# Nanobody mutations against a stress-response A/B barrel protein

The target is a stress-response A/B barrel domain-containing protein from Atheliaceae.

Target sequence: MTIYHILLIKFKPEATAEQRQDWVTRLIQLGKTIPAVKAVNTGKKIAGTYDKGWDEGAVLLFDNAEGLQEYLPHADHLAFIAQGSEIVIDGTVFDIDTSES

Starting nanobody, numbered sequentially along the chain: QVQLVESGGGLVQAGGSLRLSCAASGLDIVSYALGWFRQAPGKEREFVAAINLLNSKEYADSVKGRFTISRDNSKNTQYLQMNSLKPEDTAVYYCAAGVGQYVRAEESYDYWGQGTQVTVSS

Predicted structure:
């Protein structure tokens, strides 16, 4: 069954379009370097009044909770977090385990 | 070997301020969620403040507007600025670091400091 790891973030106002795209590219790269990450789904934000000002969002897929637990301490994930801290100023995560439905 | 060491605790009068420090070694704090918890005598340890992996800050309702969590990555140190202290803030304060996503939960933190005593007299 699949875990949906849903994230929403805000960039600092001075983050350039290149910096924002680089963050997305590095997030996608996690799906290529961390075996537990089965997919990284991203796309162009559709602006709306319901987005509460979030700038970017993504869904990472895992086969199960064990895969998510392998991802969290993975060195590539830690490096991604460290690099993103220069421009990411806020964010939230919402995890769904589809095996429970 | 990871170590978190709190400092800056002590005795202060109500209305006063303290700044707690938590110096880390053996890990780079920029990659971790950072938290502060406290435990008063006879009570369970409770959440105080955190910075999550995406730099969002959270505070317990009892400290909002009075306490500020921050970090200085160049010193590998996190801080808790405590203003307008009240006698009910008296507790042992613990810093923590981890990769868990529920920053209010103790289970999200893999590394803990030894604690520093804060005593607020009226």
């Amino acid at each position: 069954m699949t875990i949906y790891h849903i994230l929403l973030i805000k960039f600092k106002p001075e983050a350039t379009a290149e910096q924002r795209q680089d963050w997305v590219t590095r997030l996608i790269q996690l799906g290529k370097t961390i075996p537990a990450v089965k997919a990284v789904n991203t796309g162009k934000k559709i602006a709306g009044t319901y987005d509460k000002g979030w700038d970017e969002g993504a869904v990472l897929l895992f086969d199960n909770a064990e895969g998510l637990q392998e991802y969290l301490p993975h060195a590539d994930h830690l490096a991604f977090i460290a690099q993103g801290s220069e421009i990411v100023i806020d964010g939230t995560v919402f995890d769904i385990d589809t095996s429970e439905s | 070997q990871v170590q978190l060491v709190e400092s800056g605790g002590g005795l202060v009068q109500a209305g006063g301020s303290l700044r707690l420090s938590c110096a880390a070694s053996g890990l780079d704090i920029v990659s971790y969620a950072l938290g502060w918890f406290r435990q008063a005598p006879g009570k369970e340890r409770e959440f105080v403040a955190a910075i999550n992996l995406l730099n969002s800050k959270e505070y317990a309702d009892s400290v909002k507007g009075r306490f500020t969590i921050s970090r200085d990555n160049s010193k590998n140190t996190q801080y808790l600025q405590m203003n307008s202290l009240k006698p009910e803030d008296t507790a042992v304060y613990y810093c923590a670091a981890g990769v868990g996503q529920y920053v209010r939960a103790e289970e999200s933190y893999d590394y803990w400091g030894q604690g520093t005593q804060v005593t607020v007299s009226s």

All structures and binding effects described here come from computation, with nothing measured.

## Round 1: Q101->L

Binder Q101, in CDR3, rests against target L72 and V93 and hydrogen-bonds to target D95. Does Q101->L make the nanobody a weaker binder?

Prediction: Yes, much weaker, and the starting design remains the reference. The variant has no reliable bound position. Leucine could suit the nonpolar neighbours but cannot donate a hydrogen bond to target D95, which may explain the loss.

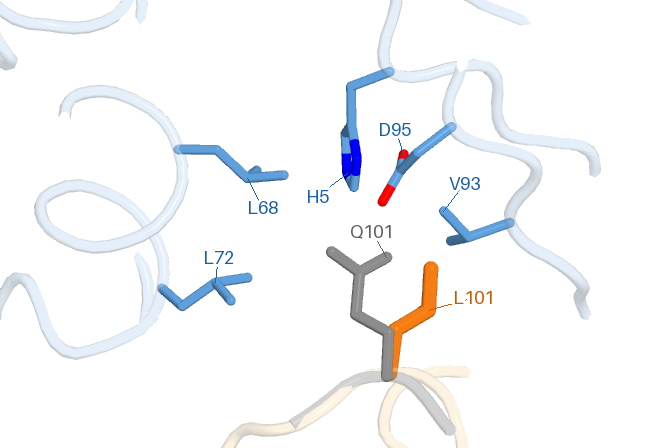
Q101->L laid onto the reference pose, with the old side chain gray, the new one orange, and target H5, L68, L72, V93 and D95 blue. Each close-up shows one of several predicted models, with close polar atoms joined by dashes; the description keeps to bonds found in a majority of the models.

## Round 2: Y32->S/L54->Q/N55->D

In CDR1, Y32 grazes target L78. In CDR2, L54 lies against target I9, G91 and T92 and pairs backbones with target D90, while N55 touches target I89 and hydrogen-bonds to the backbone of target V88. Would Y32->S/L54->Q/N55->D bind better or worse than the reference?

Prediction: Far worse, so all three are dropped. No convincing complex emerges. Lost nonpolar contact or a new negative charge near target D90 could be responsible, but the effects cannot be separated.

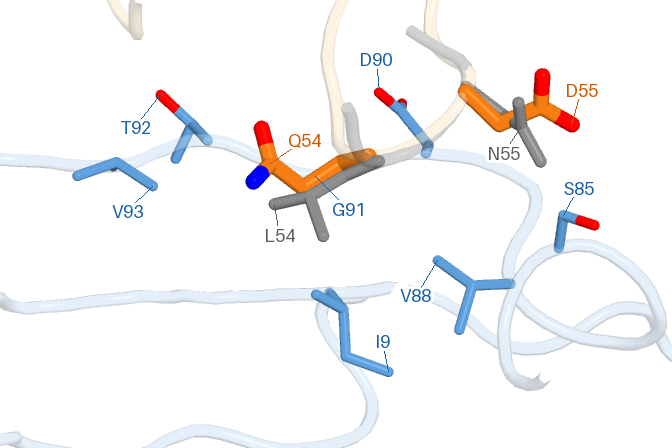
L54->Q/N55->D laid onto the reference pose, with target I9, S85, V88, D90, G91, T92 and V93.

## Round 3: S56->K

S56, in CDR2, hydrogen-bonds to target D90. Claim: the S56->K variant and the reference bind about equally. True or false?

Prediction: True, about equally, and serine stays. Lysine leans against target D90 without the hydrogen bond. Attraction between the opposite charges may just make up for its loss.

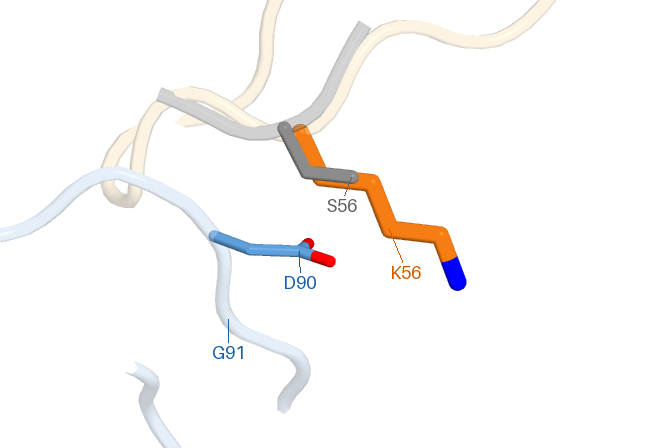
S56->K beside target D90 and G91.

## Round 4: V99->F

V99, in CDR3, sits against target L72 and P73. In which direction does V99->F shift affinity?

Prediction: Downward; affinity likely drops, and valine stays. Phenylalanine keeps those contacts and also reaches target L78, so the contacts alone do not explain the decline. The ring may be too bulky to sit comfortably.

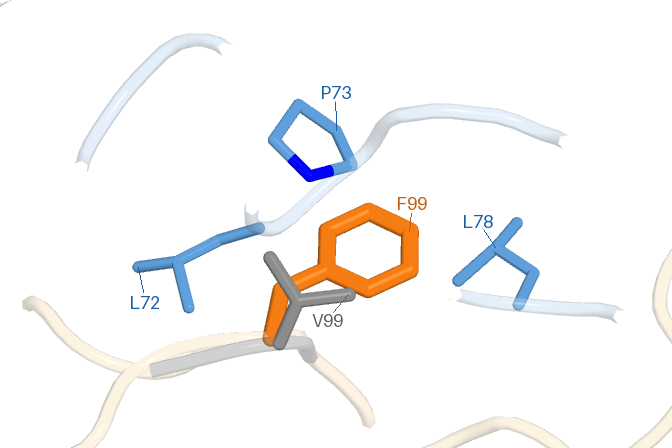
V99->F with target L72, P73 and L78.

## Round 5: Y102->V

Y102, in CDR3, only brushes target D95. Could Y102->V cost the binder some of its grip?

Prediction: No, the grip stays about as before, and the reference is unchanged. Valine makes no lasting target contact. Elsewhere, binder L54 gains contact with target L7, and binder N52 loses its hydrogen bond to the backbone of target G91. The tyrosine ring seems to contribute little.

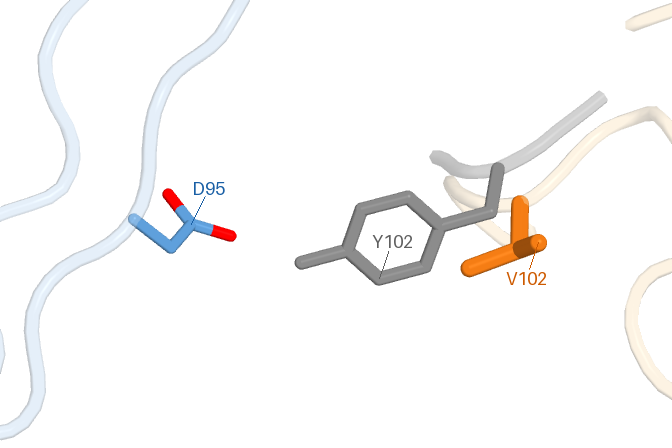
Y102->V near target D95.

## Round 6: S31->V

S31, in CDR1, nestles against L78 in a target helix and hydrogen-bonds to its backbone. What is the call on S31->V: keep, cut, or indifferent?

Prediction: Cut; binding worsens sharply. Valine touches target L78 and A82, and binder L54 picks up target L7, but the hydrogen bond is gone. A branched, nonpolar side chain appears to be a poor substitute for a small hydroxyl so close to the helix.

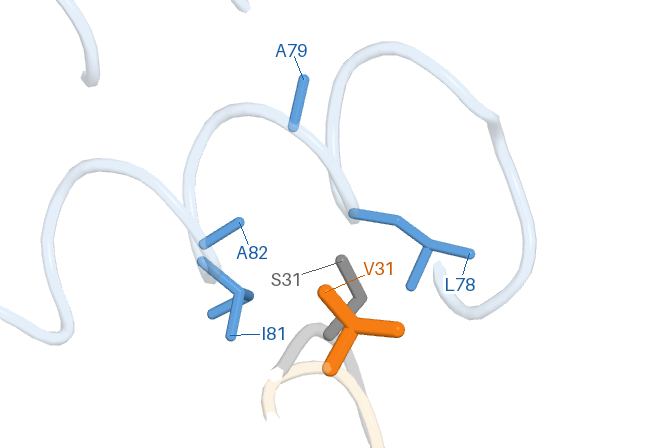
S31->V with target L78, A79, I81 and A82.

## Round 7: Q101->M

Binder Q101 combines contact with target L72 and V93 with a hydrogen bond to target D95. Does Q101->M make this a weaker binder?

Prediction: Yes, far weaker, so glutamine stays. The variant cannot be placed on the target with confidence. Methionine roughly matches glutamine in length and flexibility, so this result, together with leucine's, points to the polar amide as the feature that matters.

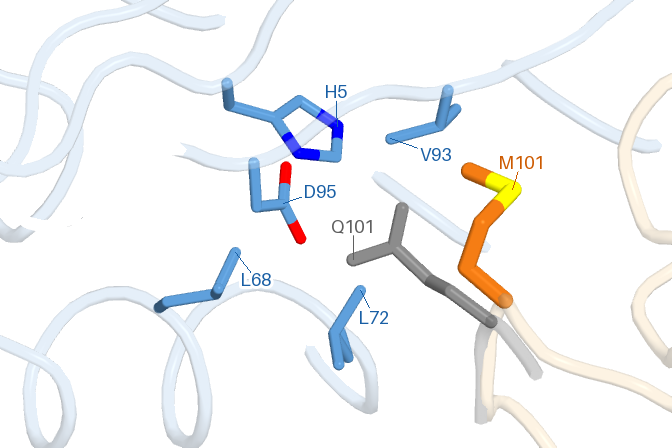
Q101->M laid onto the reference pose, with target H5, L68, L72, V93 and D95.

## Round 8: S56->D

Binder S56 forms a hydrogen bond with D90 on a target strand. Would S56->D bind better or worse than the reference?

Prediction: Much worse, and the mutation is discarded. The bound arrangement is uncertain, but repulsion between the new aspartate and target D90 is a likely cause. That would fit the tolerance of positively charged lysine here.

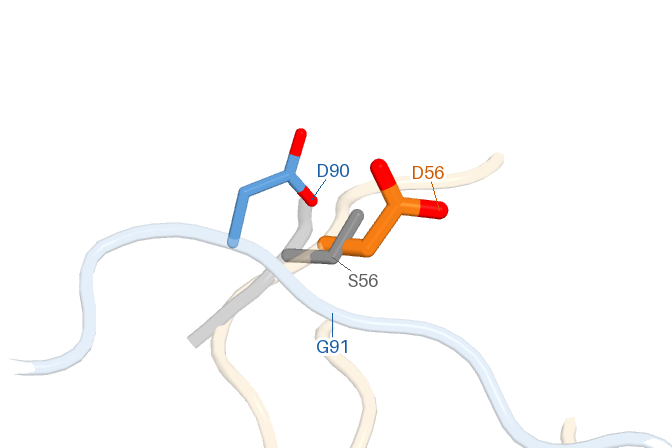
S56->D beside target D90 and G91.

## Round 9: L54->N

Binder L54 covers target I9, G91 and T92, and its backbone hydrogen-bonds to that of target D90. Claim: the L54->N variant and the reference bind about equally. True or false?

Prediction: False; the variant binds far worse, and leucine stays. No dependable pose is found. Asparagine is close to leucine in size but polar, suggesting that this patch of target strands prefers a hydrophobic partner.

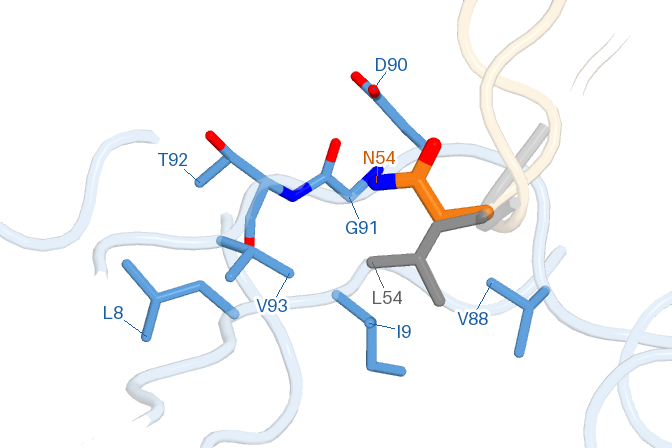
L54->N laid onto the reference pose, with target L8, I9, V88, D90, G91, T92 and V93.

## Round 10: D28->E

D28, in CDR1, has no persistent contact with the target. In which direction does D28->E shift affinity?

Prediction: Upward; affinity likely rises, and this variant becomes the reference. Glutamate makes no stable target contact either, but binder framework residue R71 now hydrogen-bonds to target S85. With the charge unchanged, the longer side chain may act indirectly, perhaps by altering how the loop sits.

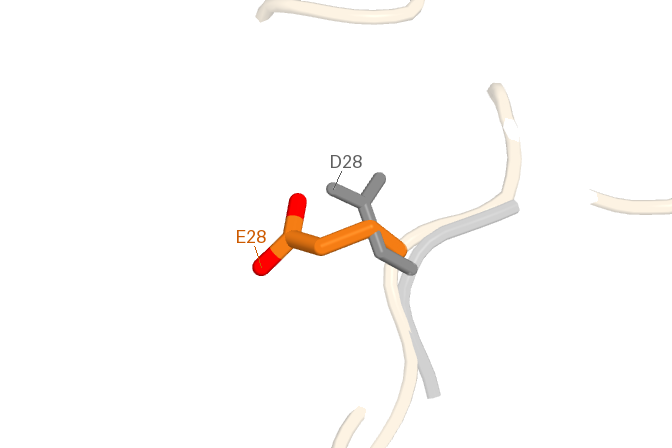
D28->E, with no target residue close enough to be drawn.

## Round 11: S31->A

Binder S31 touches target L78 and hydrogen-bonds to its backbone. Could S31->A cost the binder some of its grip?

Prediction: Yes, the grip loosens, so serine stays. Alanine still touches target L78 but lacks the hydroxyl, which probably accounts for the loss. The penalty is milder than with valine, perhaps because alanine adds no bulk.

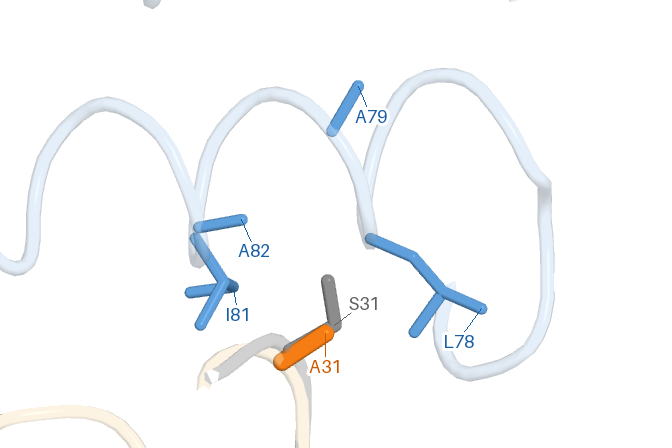
S31->A with target L78, A79, I81 and A82.

## Round 12: L53->M/N55->G/S56->G

In the reference's CDR2, L53 rests on target I81. Binder N55 touches target I89 and hydrogen-bonds to the backbones of target S85 and V88, while binder S56 bonds to target D90. What is the call on L53->M/N55->G/S56->G: keep, cut, or indifferent?

Prediction: Keep; binding improves, and all three join E28 in the reference. Methionine reaches target H77 as well as I81. G55 only skims target I89 and D90, and G56 target D90 and G91. The hydrogen bonds from positions 55 and 56 vanish, as do binder R71's bond to target S85 and binder L54's contact with target T92.

Methionine's reach, or backbone shapes that glycine allows, may outweigh those losses. No single mutation can be given the credit.

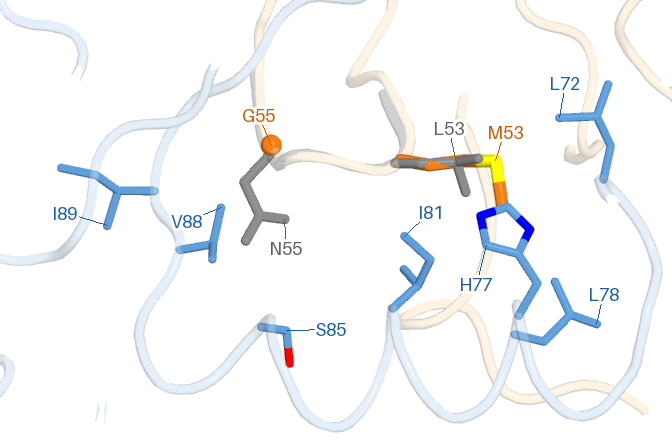
L53->M/N55->G with target L72, H77, L78, I81, S85, V88 and I89.

## Round 13: L54->F/G56->F/V99->M

Binder L54 now contacts target I9 and G91 and pairs backbones with target D90. Binder G56 grazes target D90 and G91, and binder V99 meets target L72 and P73. Does L54->F/G56->F/V99->M make the nanobody a weaker binder?

Prediction: Yes, much weaker, and none of the three is kept. The variant settles into no trustworthy pose. Every replacement is larger, so crowding is plausible, although the position responsible is unknown.

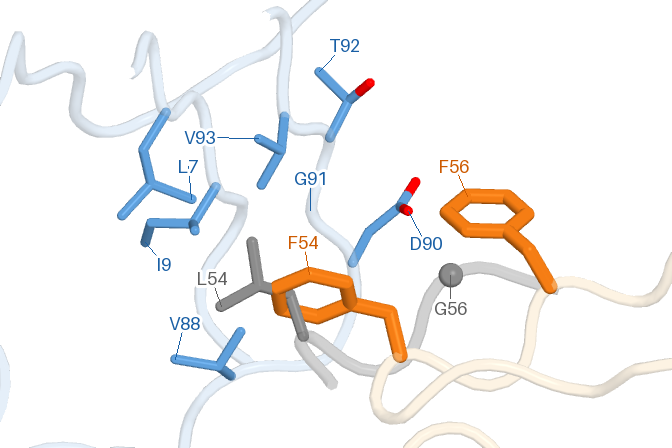
L54->F/G56->F with target L7, I9, V88, D90, G91, T92 and V93.

## Round 14: L54->S

Binder L54 lies against target I9 and G91, with a backbone hydrogen bond to target D90. Would L54->S bind better or worse than the reference?

Prediction: Worse than the reference, which keeps its leucine. Serine preserves the backbone bond and the contact with target G91 but no longer reaches target I9. As with asparagine, the likely cost is lost hydrophobic packing.

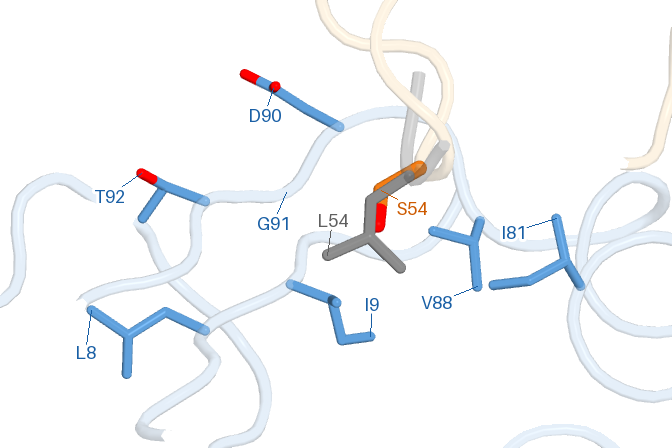
L54->S with target L8, I9, I81, V88, D90, G91 and T92.

## Round 15: G56->V

Binder G56 makes only glancing contact with target D90 and G91. Claim: the G56->V variant and the reference bind about equally. True or false?

Prediction: False; the variant binds far worse, and glycine stays. Valine touches those residues just as lightly, but its neighbours' contacts change. Binder L54 gains target L7 and T92, while binder M53 loses target H77 and I81, and binder N52 loses its bond to target G91.

Lysine is tolerated here in the earlier loop, so size alone is a doubtful explanation. Valine's branching close to the backbone may force CDR2 into a less suitable shape.

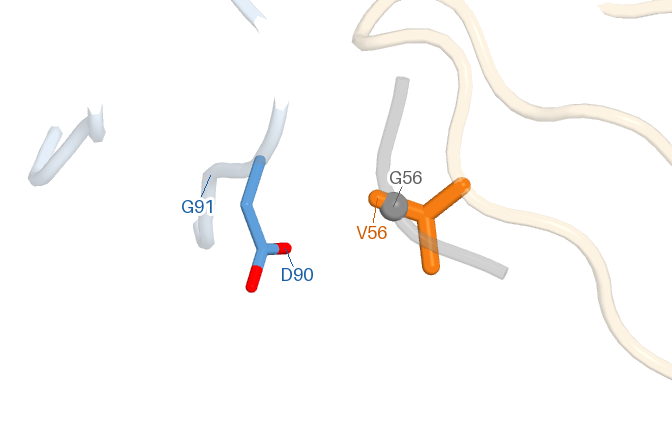
G56->V beside target D90 and G91.

## Round 16: V30->A

V30, in CDR1, sits against A82 in a target helix. In which direction does V30->A shift affinity?

Prediction: Upward; affinity likely rises, and A30 enters the reference. Alanine keeps the contact with target A82, and binder framework residue N73 gains a hydrogen bond to target S85. The smaller side chain may let the nanobody settle closer to the helix.

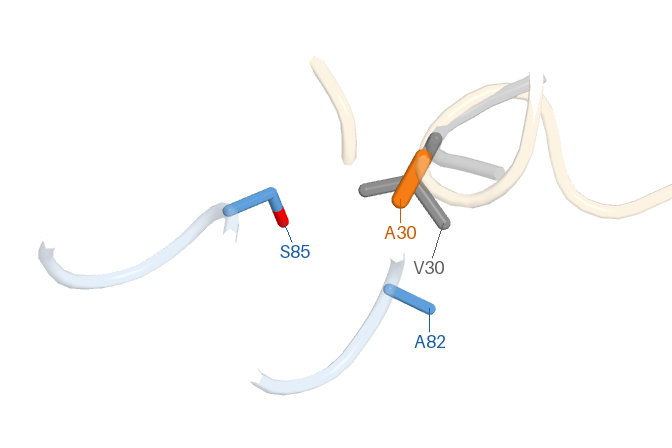
V30->A with target A82 and S85.

## Round 17: S31->G

Binder S31 still rests on target L78 and hydrogen-bonds to its backbone. Could S31->G cost the binder some of its grip?

Prediction: Yes, the grip loosens, and serine is retained. Glycine only brushes target L78, I81 and A82. Like valine and alanine, it loses the hydrogen bond, which strengthens the inference that the hydroxyl matters.

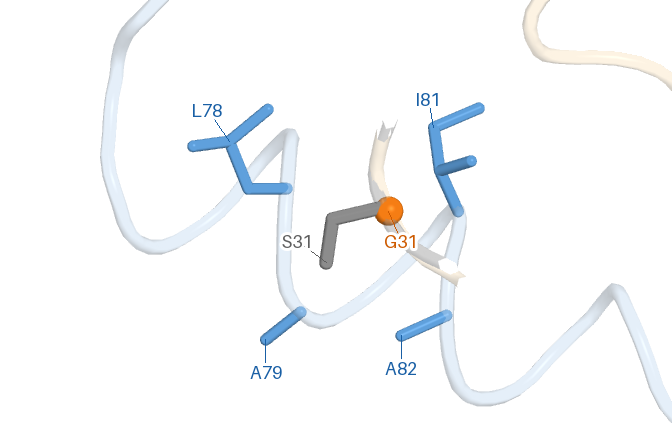
S31->G with target L78, A79, I81 and A82.

## Which design comes out best?

The best design carries D28->E/V30->A/L53->M/N55->G/S56->G. It is predicted to bind far better than the starting nanobody, and its interface is modelled with confidence.

Final sequence: QVQLVESGGGLVQAGGSLRLSCAASGLEIASYALGWFRQAPGKEREFVAAINMLGGKEYADSVKGRFTISRDNSKNTQYLQMNSLKPEDTAVYYCAAGVGQYVRAEESYDYWGQGTQVTVSS

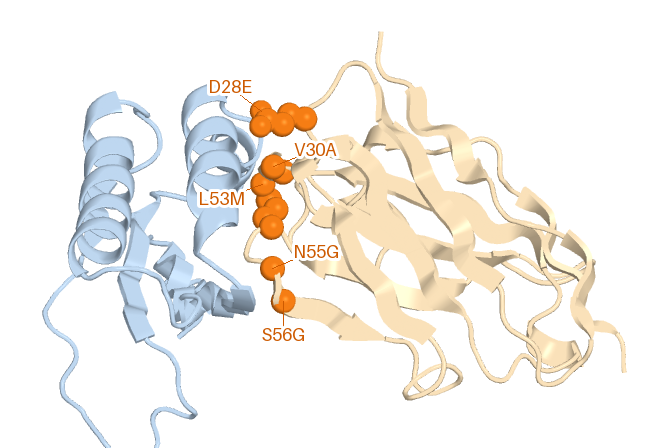
The whole final complex, with the target pale blue, the binder pale orange, and side chains that differ from the start as orange spheres.

## What does this target want from a binder?

Along the target's helical surface, the predictions favor small CDR1 side chains: alanine at 30 against target A82, and serine at 31 to bond with the backbone of target L78, which binder Y32 also contacts. Glutamate is preferred to aspartate at 28, apparently indirectly, and framework N73 supplies a hydrogen bond to target S85.

At the target's strands, they favor leucine at binder position 54, covering target I9 and G91 while its backbone pairs with target D90. Binder N52 bonds to the backbone of target G91, although one variant loses that bond at no net predicted cost. Methionine at 53, reaching target H77 and I81, is favored as a set with glycines at 55 and 56.

In CDR3, they favor a compact valine at 99 against target L72 and P73, and glutamine at 101 to touch target L72 while hydrogen-bonding to target D95.

The predictions argue against removing the hydroxyl at binder position 31, and against polar residues at 54, aspartate or valine at 56, phenylalanine at 99 and nonpolar replacements at 101. Reaching more of the target does not by itself improve predicted binding.